# Side-chain swaps in a nanobody against a heavy-metal-associated domain

The target is a heavy-metal-associated domain-containing protein from a Chloroflexota bacterium.

Target sequence: MDRIELPVGGVTCGGCAGRVSKALLAVPGVTTALVNDDRSQVTIEGAALERHVLVSAIQDAGYQVLAPTMIALGADDGASCCGGSSEGCC

Starting nanobody, numbered sequentially along the chain: EVQLLESGGGLVQPGGSLRLSCAASGRIESFNEMAWFRQAPGKERELVSEIDSYGRTDYADSVKGRFTISRDNSKNTLYLQMNSLKPEDTAVYYCNAIRARGNLYRAYWGQGTLVTVSS

The predicted pose of the binder on its target:
Amino acid sequence: MDRIELPVGGVTCGGCAGRVSKALLAVPGVTTALVNDDRSQVTIEGAALERHVLVSAIQDAGYQVLAPTMIALGADDGASCCGGSSEGCC
Amino acid sequence: EVQLLESGGGLVQPGGSLRLSCAASGRIESFNEMAWFRQAPGKERELVSEIDSYGRTDYADSVKGRFTISRDNSKNTLYLQMNSLKPEDTAVYYCNAIRARGNLYRAYWGQGTLVTVSS
């Protein structure tokens, strides 16, 4: 069982957490997805996980994956969330 | 542990129909969503149709009007009625279910059933 933690951006409300999680769960091999309380990180568990596939799934859903080498704390440059519709959480 | 088992796949001519079934070992009312996905050889798995716990359905544009998702809670079974089948519908079809508790989401997948549409 593999476990990958990805720092994420643009996940600003509960609806965004659900959309990110659903996008990840559509990836073959993914079993669980958990967005942490402050919505800065998602933890993915599954079998034969490939980080680049998970990153692509998050980006295709309209959110950001922050690189581990990024030292800047500019995670607040992105999407405004909770503007009324679930698509507005990008 | 929940298990999902697909059946009903096979070889069919273009224009034909098939009905896929997905039997669950647990109560399907407990899932937040159930869905059918498909994967053609050399392609990525794609969503075909989904149904939520309130019975609301959605379909990929490529199958809308031809496919119908439904479920029967008394039989713990999800169905996909496929009409007017085309060669491009050839794929392995997978049953999927999602359970959410708070921010923790868990997915369950079947092993797949092959549908081949060929003359």

All structures and binding outcomes here are computed, and none has been measured.

## L104I

The first candidate carries L104I in the binder's CDR3 loop, where Leu104 rests against Leu34 on a target strand. In this model, the swap appears to weaken binding, so the starting design remains the incumbent, the best design so far.

Ile104 still meets Leu34, and the binder's Asn103 gains packing and a backbone hydrogen bond with target Val35. However, binder Arg45 loses target Pro28, and binder Arg106 loses target Thr31. Branching close to the backbone may shift how the loop sits.

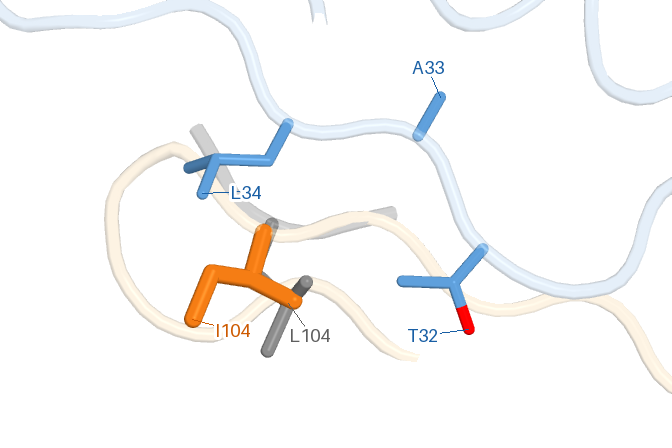
L104I near target Thr32, Ala33 and Leu34, with the old side chain gray, the new one orange and target residues blue. Throughout, dashed lines are the polar contacts of just the one model drawn; the discussion ignores those that don't recur across predictions.

## E33Q

The binder's Glu33, in CDR1, forms a salt bridge with Lys22 on the target helix. Carrying E33Q, the binder is essentially unchanged in predicted binding, and the incumbent stays.

Neutral Gln33 only grazes Lys22, and binder Arg106 again loses target Thr31. The salt bridge seems to add little, perhaps because the binder's Glu50 also pairs with this lysine.

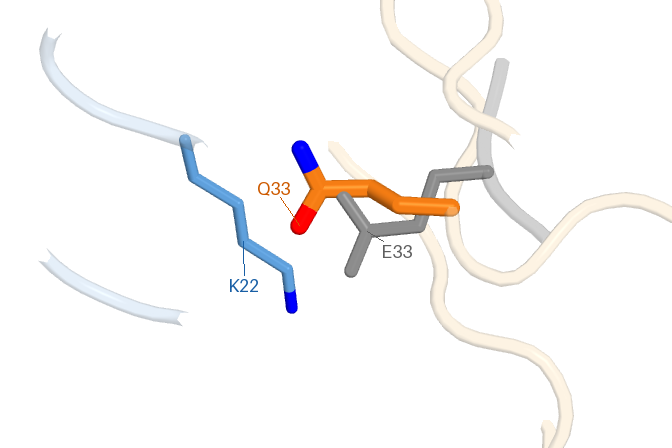
E33Q beside target Lys22.

## E50Q

E50Q removes the charge from Glu50 in the binder's CDR2, the other partner of target Lys22. The computed consequence for complex formation is negligible, and the swap is not kept.

Gln50 has no lasting contact with the target, and the Arg106 contact with Thr31 lapses once more. Either salt bridge appears dispensable while the other glutamate is present.

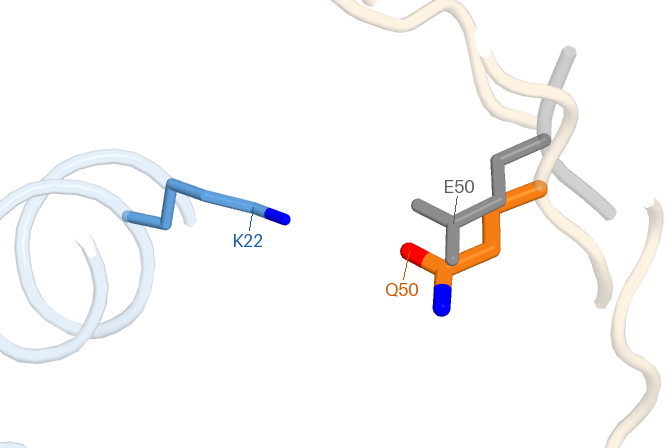
E50Q beside target Lys22.

## N103V

Asn103, in the binder's CDR3, lies lightly against target Ala17 and the stretch from Ala33 to Asn36. With N103V, predicted binding comes out far weaker than for the incumbent, which stays.

The model cannot place this candidate on the target with confidence. Such light contacts do not explain so large a loss, but asparagine may support a loop shape that β-branched valine disfavors.

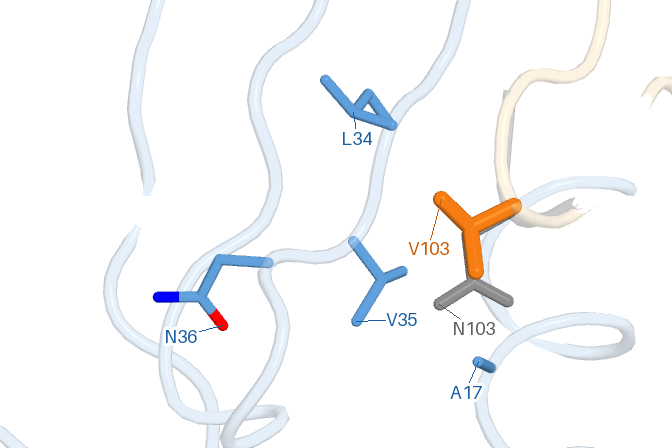
N103V near target Ala17, Leu34, Val35 and Asn36.

## A107M

Ala107 in the binder's CDR3 touches Leu25 on the target helix and makes a backbone-to-backbone hydrogen bond with target Thr31. According to the prediction, the A107M variant binds far worse than the incumbent, so alanine is retained.

No reliable bound arrangement emerges. Where the two backbones approach this closely, there is probably room for a methyl group but not for methionine's long side chain.

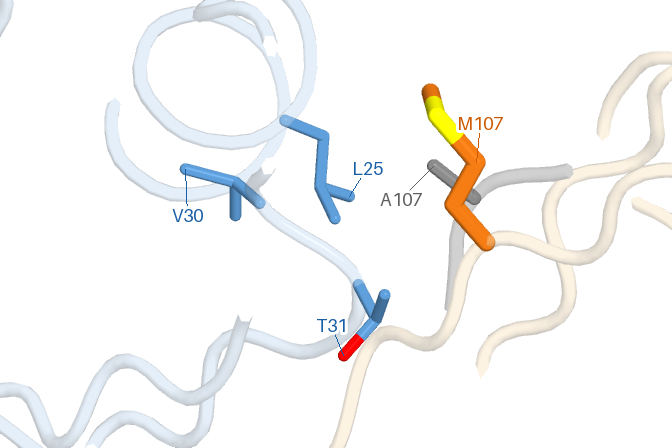
A107M near target Leu25, Val30 and Thr31.

## Y105W

The binder's Tyr105, in CDR3, lies across Gly18, Ser21 and Leu25 of the target helix, while its backbone hydrogen-bonds to that of target Ala33. Should Y105W be adopted, the target is expected to be held more tightly. This candidate becomes the incumbent.

Trp105 preserves all these contacts. Binder Ile98 gains packing against target Lys22, while Arg106 lets go of Thr31. The small side chains at target positions 18 and 21 plausibly leave a shallow surface that the broader indole ring covers more fully.

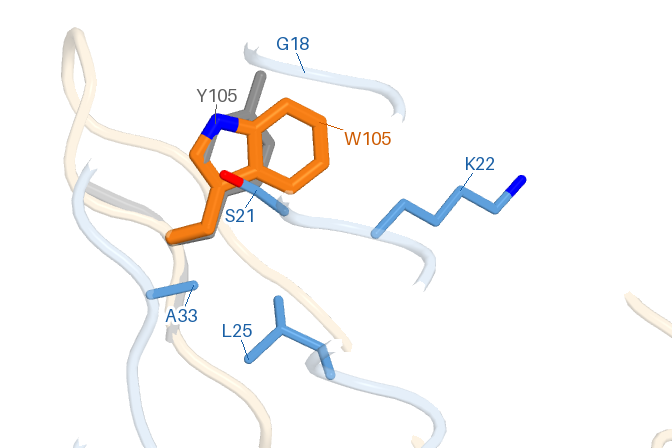
Y105W against target Gly18, Ser21, Lys22, Leu25 and Ala33.

## W105N

W105N puts a small polar amide in place of the binder's new tryptophan, which covers target Gly18, Ser21 and Leu25. In this model, the swap appears to leave the binder much worse at binding, and Trp105 stays.

The position of the binder becomes uncertain. Asparagine could in principle make the same backbone hydrogen bond to target Ala33, so the loss likely reflects the missing ring.

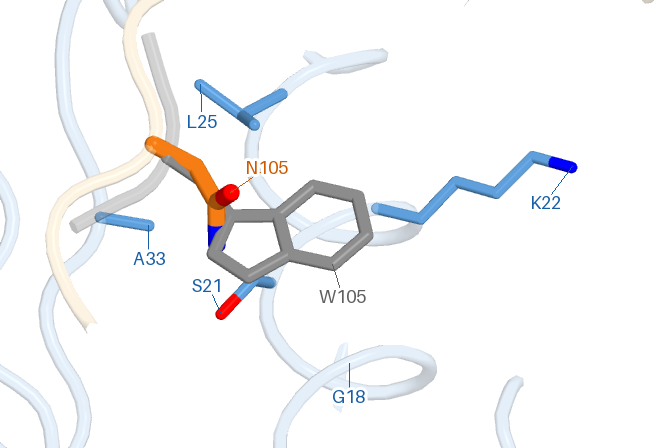
W105N near target Gly18, Ser21, Lys22, Leu25 and Ala33.

## N103W

In the incumbent, the binder's Asn103 hydrogen-bonds to the backbone of target Val35. Carrying N103W, the binder is impaired in predicted binding, and the swap is dropped.

Trp103 loses that bond and merely brushes target Ala33, Leu34, Val35 and Asp37. Together with the valine result, this suggests that the site suits a compact polar residue and offers hydrophobic groups little to grip.

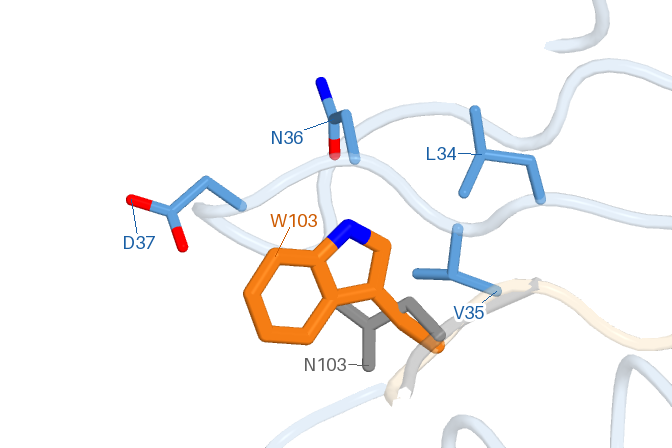
N103W near target Leu34, Val35, Asn36 and Asp37.

## E33F

The binder's Glu33 now both lies against target Lys22 and forms a salt bridge with it. For E33F, the modelled consequence is a gain in binding. The new incumbent carries E33F+Y105W.

Phe33 packs against Lys22, as does binder Trp105, while Ile98 gives up its contact with that residue. Lysine has a hydrocarbon stem and a positive tip, and aromatic faces can interact favorably with both. Since glutamine made no difference here, the gain probably comes from adding the ring and not simply from removing the charge.

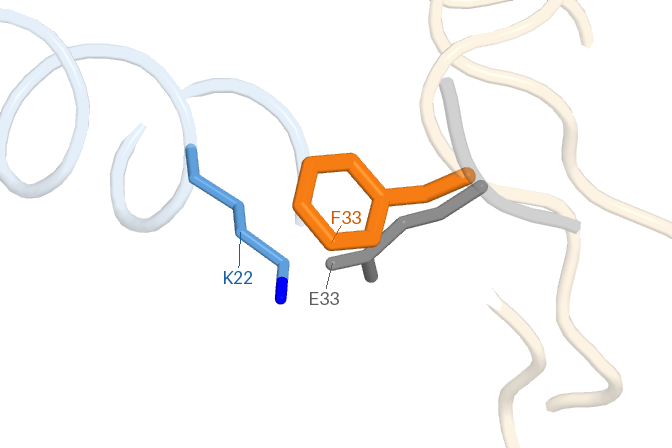
E33F beside target Lys22.

## W105T

The binder's Trp105 now spans target Gly18, Ser21, Lys22 and Leu25 and keeps its backbone bond to Ala33. With W105T, computed binding comes out far weaker than for the incumbent, which is retained.

The model finds no convincing complex. Threonine generally suits extended backbones but, like asparagine, is presumably too small to cover this stretch of helix.

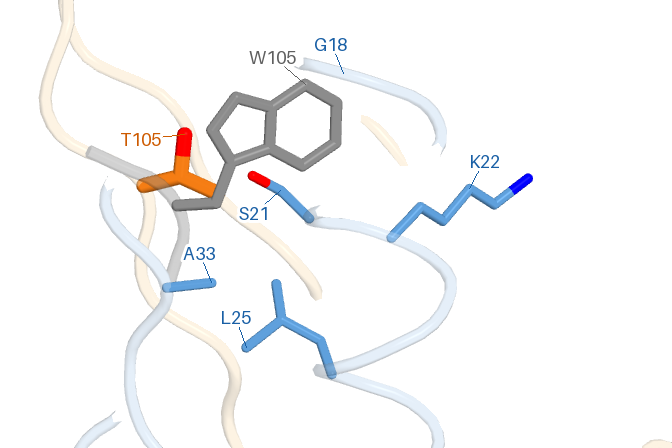
W105T laid onto the incumbent's pose, near target Gly18, Ser21, Lys22, Leu25 and Ala33.

## W105Y

W105Y restores the binder's original tyrosine where tryptophan covers target Gly18, Ser21, Lys22 and Leu25, this time with Phe33 present. According to the prediction, this variant binds worse than the incumbent, so Trp105 remains.

Tyr105 keeps the backbone bond to target Ala33 and the other helix contacts, but no longer packs against Lys22. Tryptophan is thus favored with either glutamate or phenylalanine at binder position 33, consistent with a benefit from its larger surface.

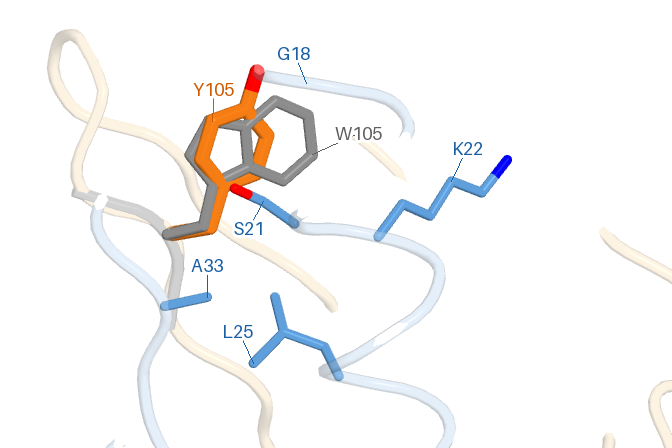
W105Y against target Gly18, Ser21, Lys22, Leu25 and Ala33.

## L104A

L104A shortens the binder side chain that rests on target Leu34. Should it be adopted, the target is predicted to be held more weakly, and the incumbent stands.

Ala104 scarcely reaches target Ala33 and Leu34, and binder Arg106 loses target Thr32. With isoleucine also disfavored, both the reach and the shape of leucine seem to matter.

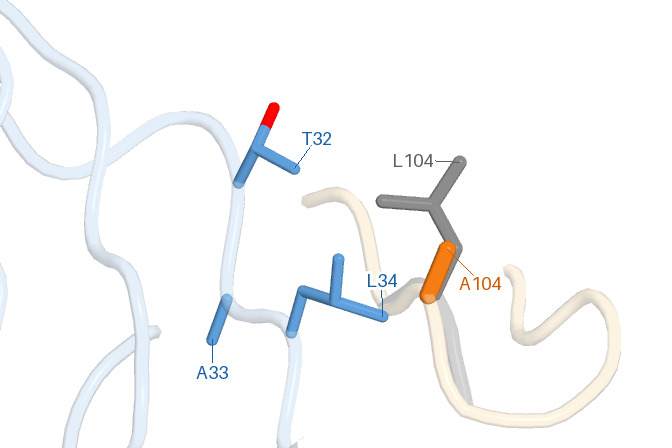
L104A near target Thr32, Ala33 and Leu34.

## I98E

Ile98, in the binder's CDR3, makes a hydrophobic contact with target Leu25. In this model, I98E appears to leave the binder far worse at binding, and isoleucine is kept.

No dependable placement on the target is found. Although target Lys22 is nearby, any attraction to it is probably outweighed by the cost of stripping water from a carboxylate beside leucine.

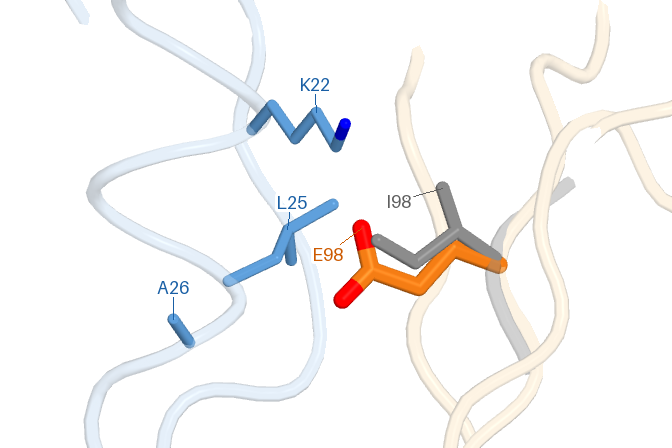
I98E laid onto the incumbent's pose, near target Lys22, Leu25 and Ala26.

## F33Y

F33Y adds a hydroxyl to the binder's ring that lies against target Lys22. Carrying it, the binder is about unchanged in predicted binding, so Phe33 stays.

Tyr33 meets the lysine as phenylalanine does. The shared ring seems to be the useful feature, with the hydroxyl tolerated.

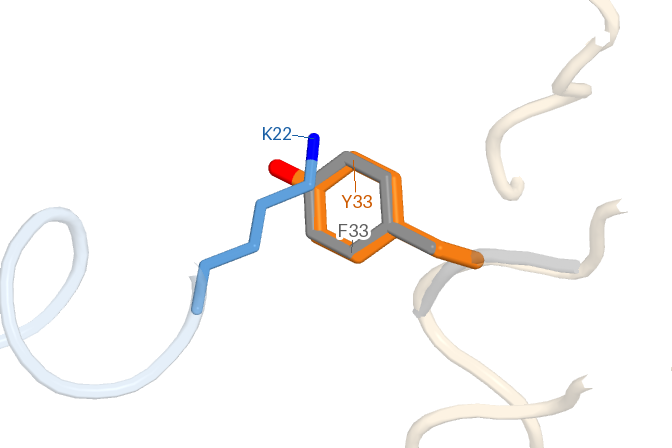
F33Y beside target Lys22.

## F33D

F33D exchanges the binder's ring against target Lys22 for a short acidic side chain. The computed result is a loss in binding, and the incumbent is kept.

Asp33 does form a salt bridge with Lys22, but the packing is gone. As with glutamate, charge pairing appears to be worth less here than aromatic contact, perhaps because water competes for the charges.

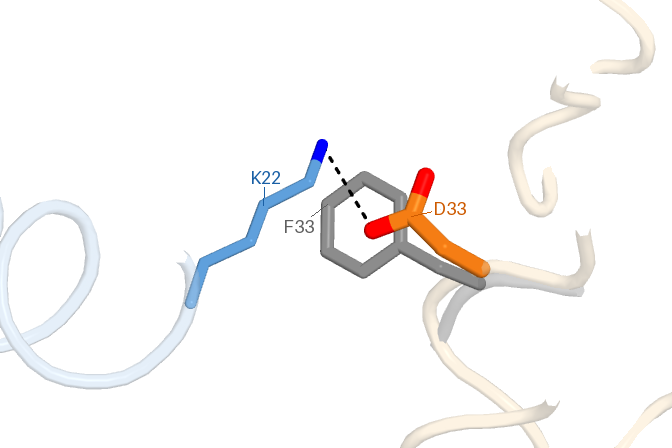
F33D beside target Lys22.

## S30I

The binder's Ser30, in CDR1, has no persistent contact with the target. With S30I, predicted binding comes out stronger than for the incumbent, and the swap is carried forward.

Ile30 makes no lasting target contact either, so the contacts do not explain the gain. An indirect effect on loop shape is possible.

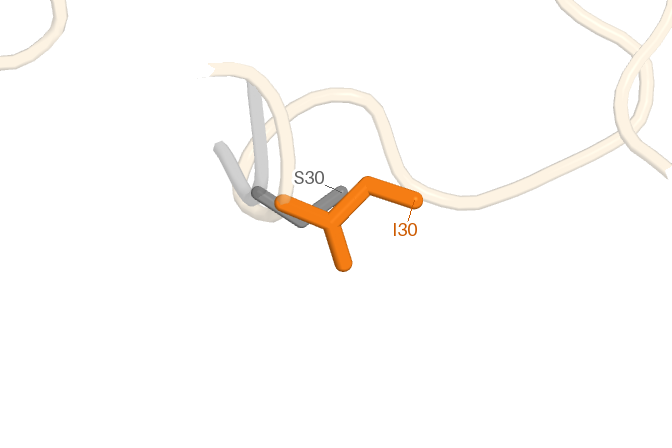
S30I, with no target residue close enough to be drawn.

## S30I+E33F+Y105W

The best design overall carries S30I+E33F+Y105W. It is predicted to bind far better than the starting nanobody, and its interface is modelled with confidence.

Final sequence: EVQLLESGGGLVQPGGSLRLSCAASGRIEIFNFMAWFRQAPGKERELVSEIDSYGRTDYADSVKGRFTISRDNSKNTLYLQMNSLKPEDTAVYYCNAIRARGNLWRAYWGQGTLVTVSS

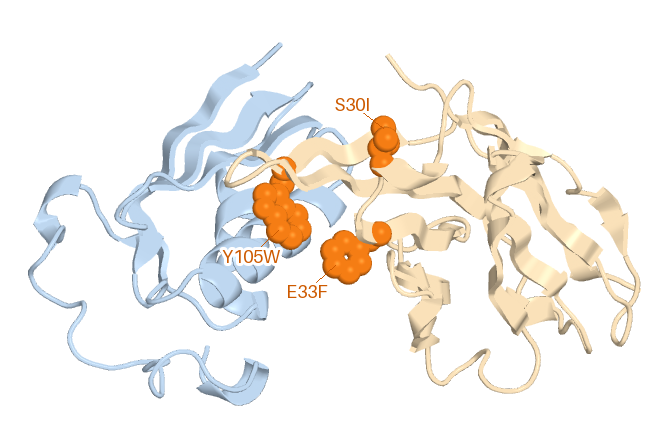
The whole final complex, with the target pale blue, the binder pale orange and the side chains that differ from the start as orange spheres.

## What the target wants from a binder

The predictions favor a binder that covers the target helix from Gly18 to Ala26 while pairing with the neighboring strand. On the helix, they favor a large aromatic at binder position 105, tryptophan above tyrosine, and phenylalanine or tyrosine at 33 against target Lys22. Target Leu25 is best met by hydrophobic Ile98 and small Ala107.

Along the strand, binder residues 105 and 107 make backbone hydrogen bonds to target Ala33 and Thr31. Polar Asn103 is preferred beside target Val35, and Leu104 against target Leu34. Isoleucine at binder position 30 is favored for reasons that remain unclear.

The binder's Glu50 keeps its salt bridge to Lys22, though it proves dispensable when Glu33 is present. Binder Arg106 on target Thr32, and the framework residues Phe37 and Trp109 on target Ala26 and Arg45 on target Pro28, complete the interface but are not tested by swaps.

The largest predicted losses come from small polar residues at binder position 105, a negative charge at 98, a long side chain at 107 and valine at 103. The predictions also disfavor tryptophan at 103, isoleucine or alanine at 104, and trading the ring at 33 for a salt bridge.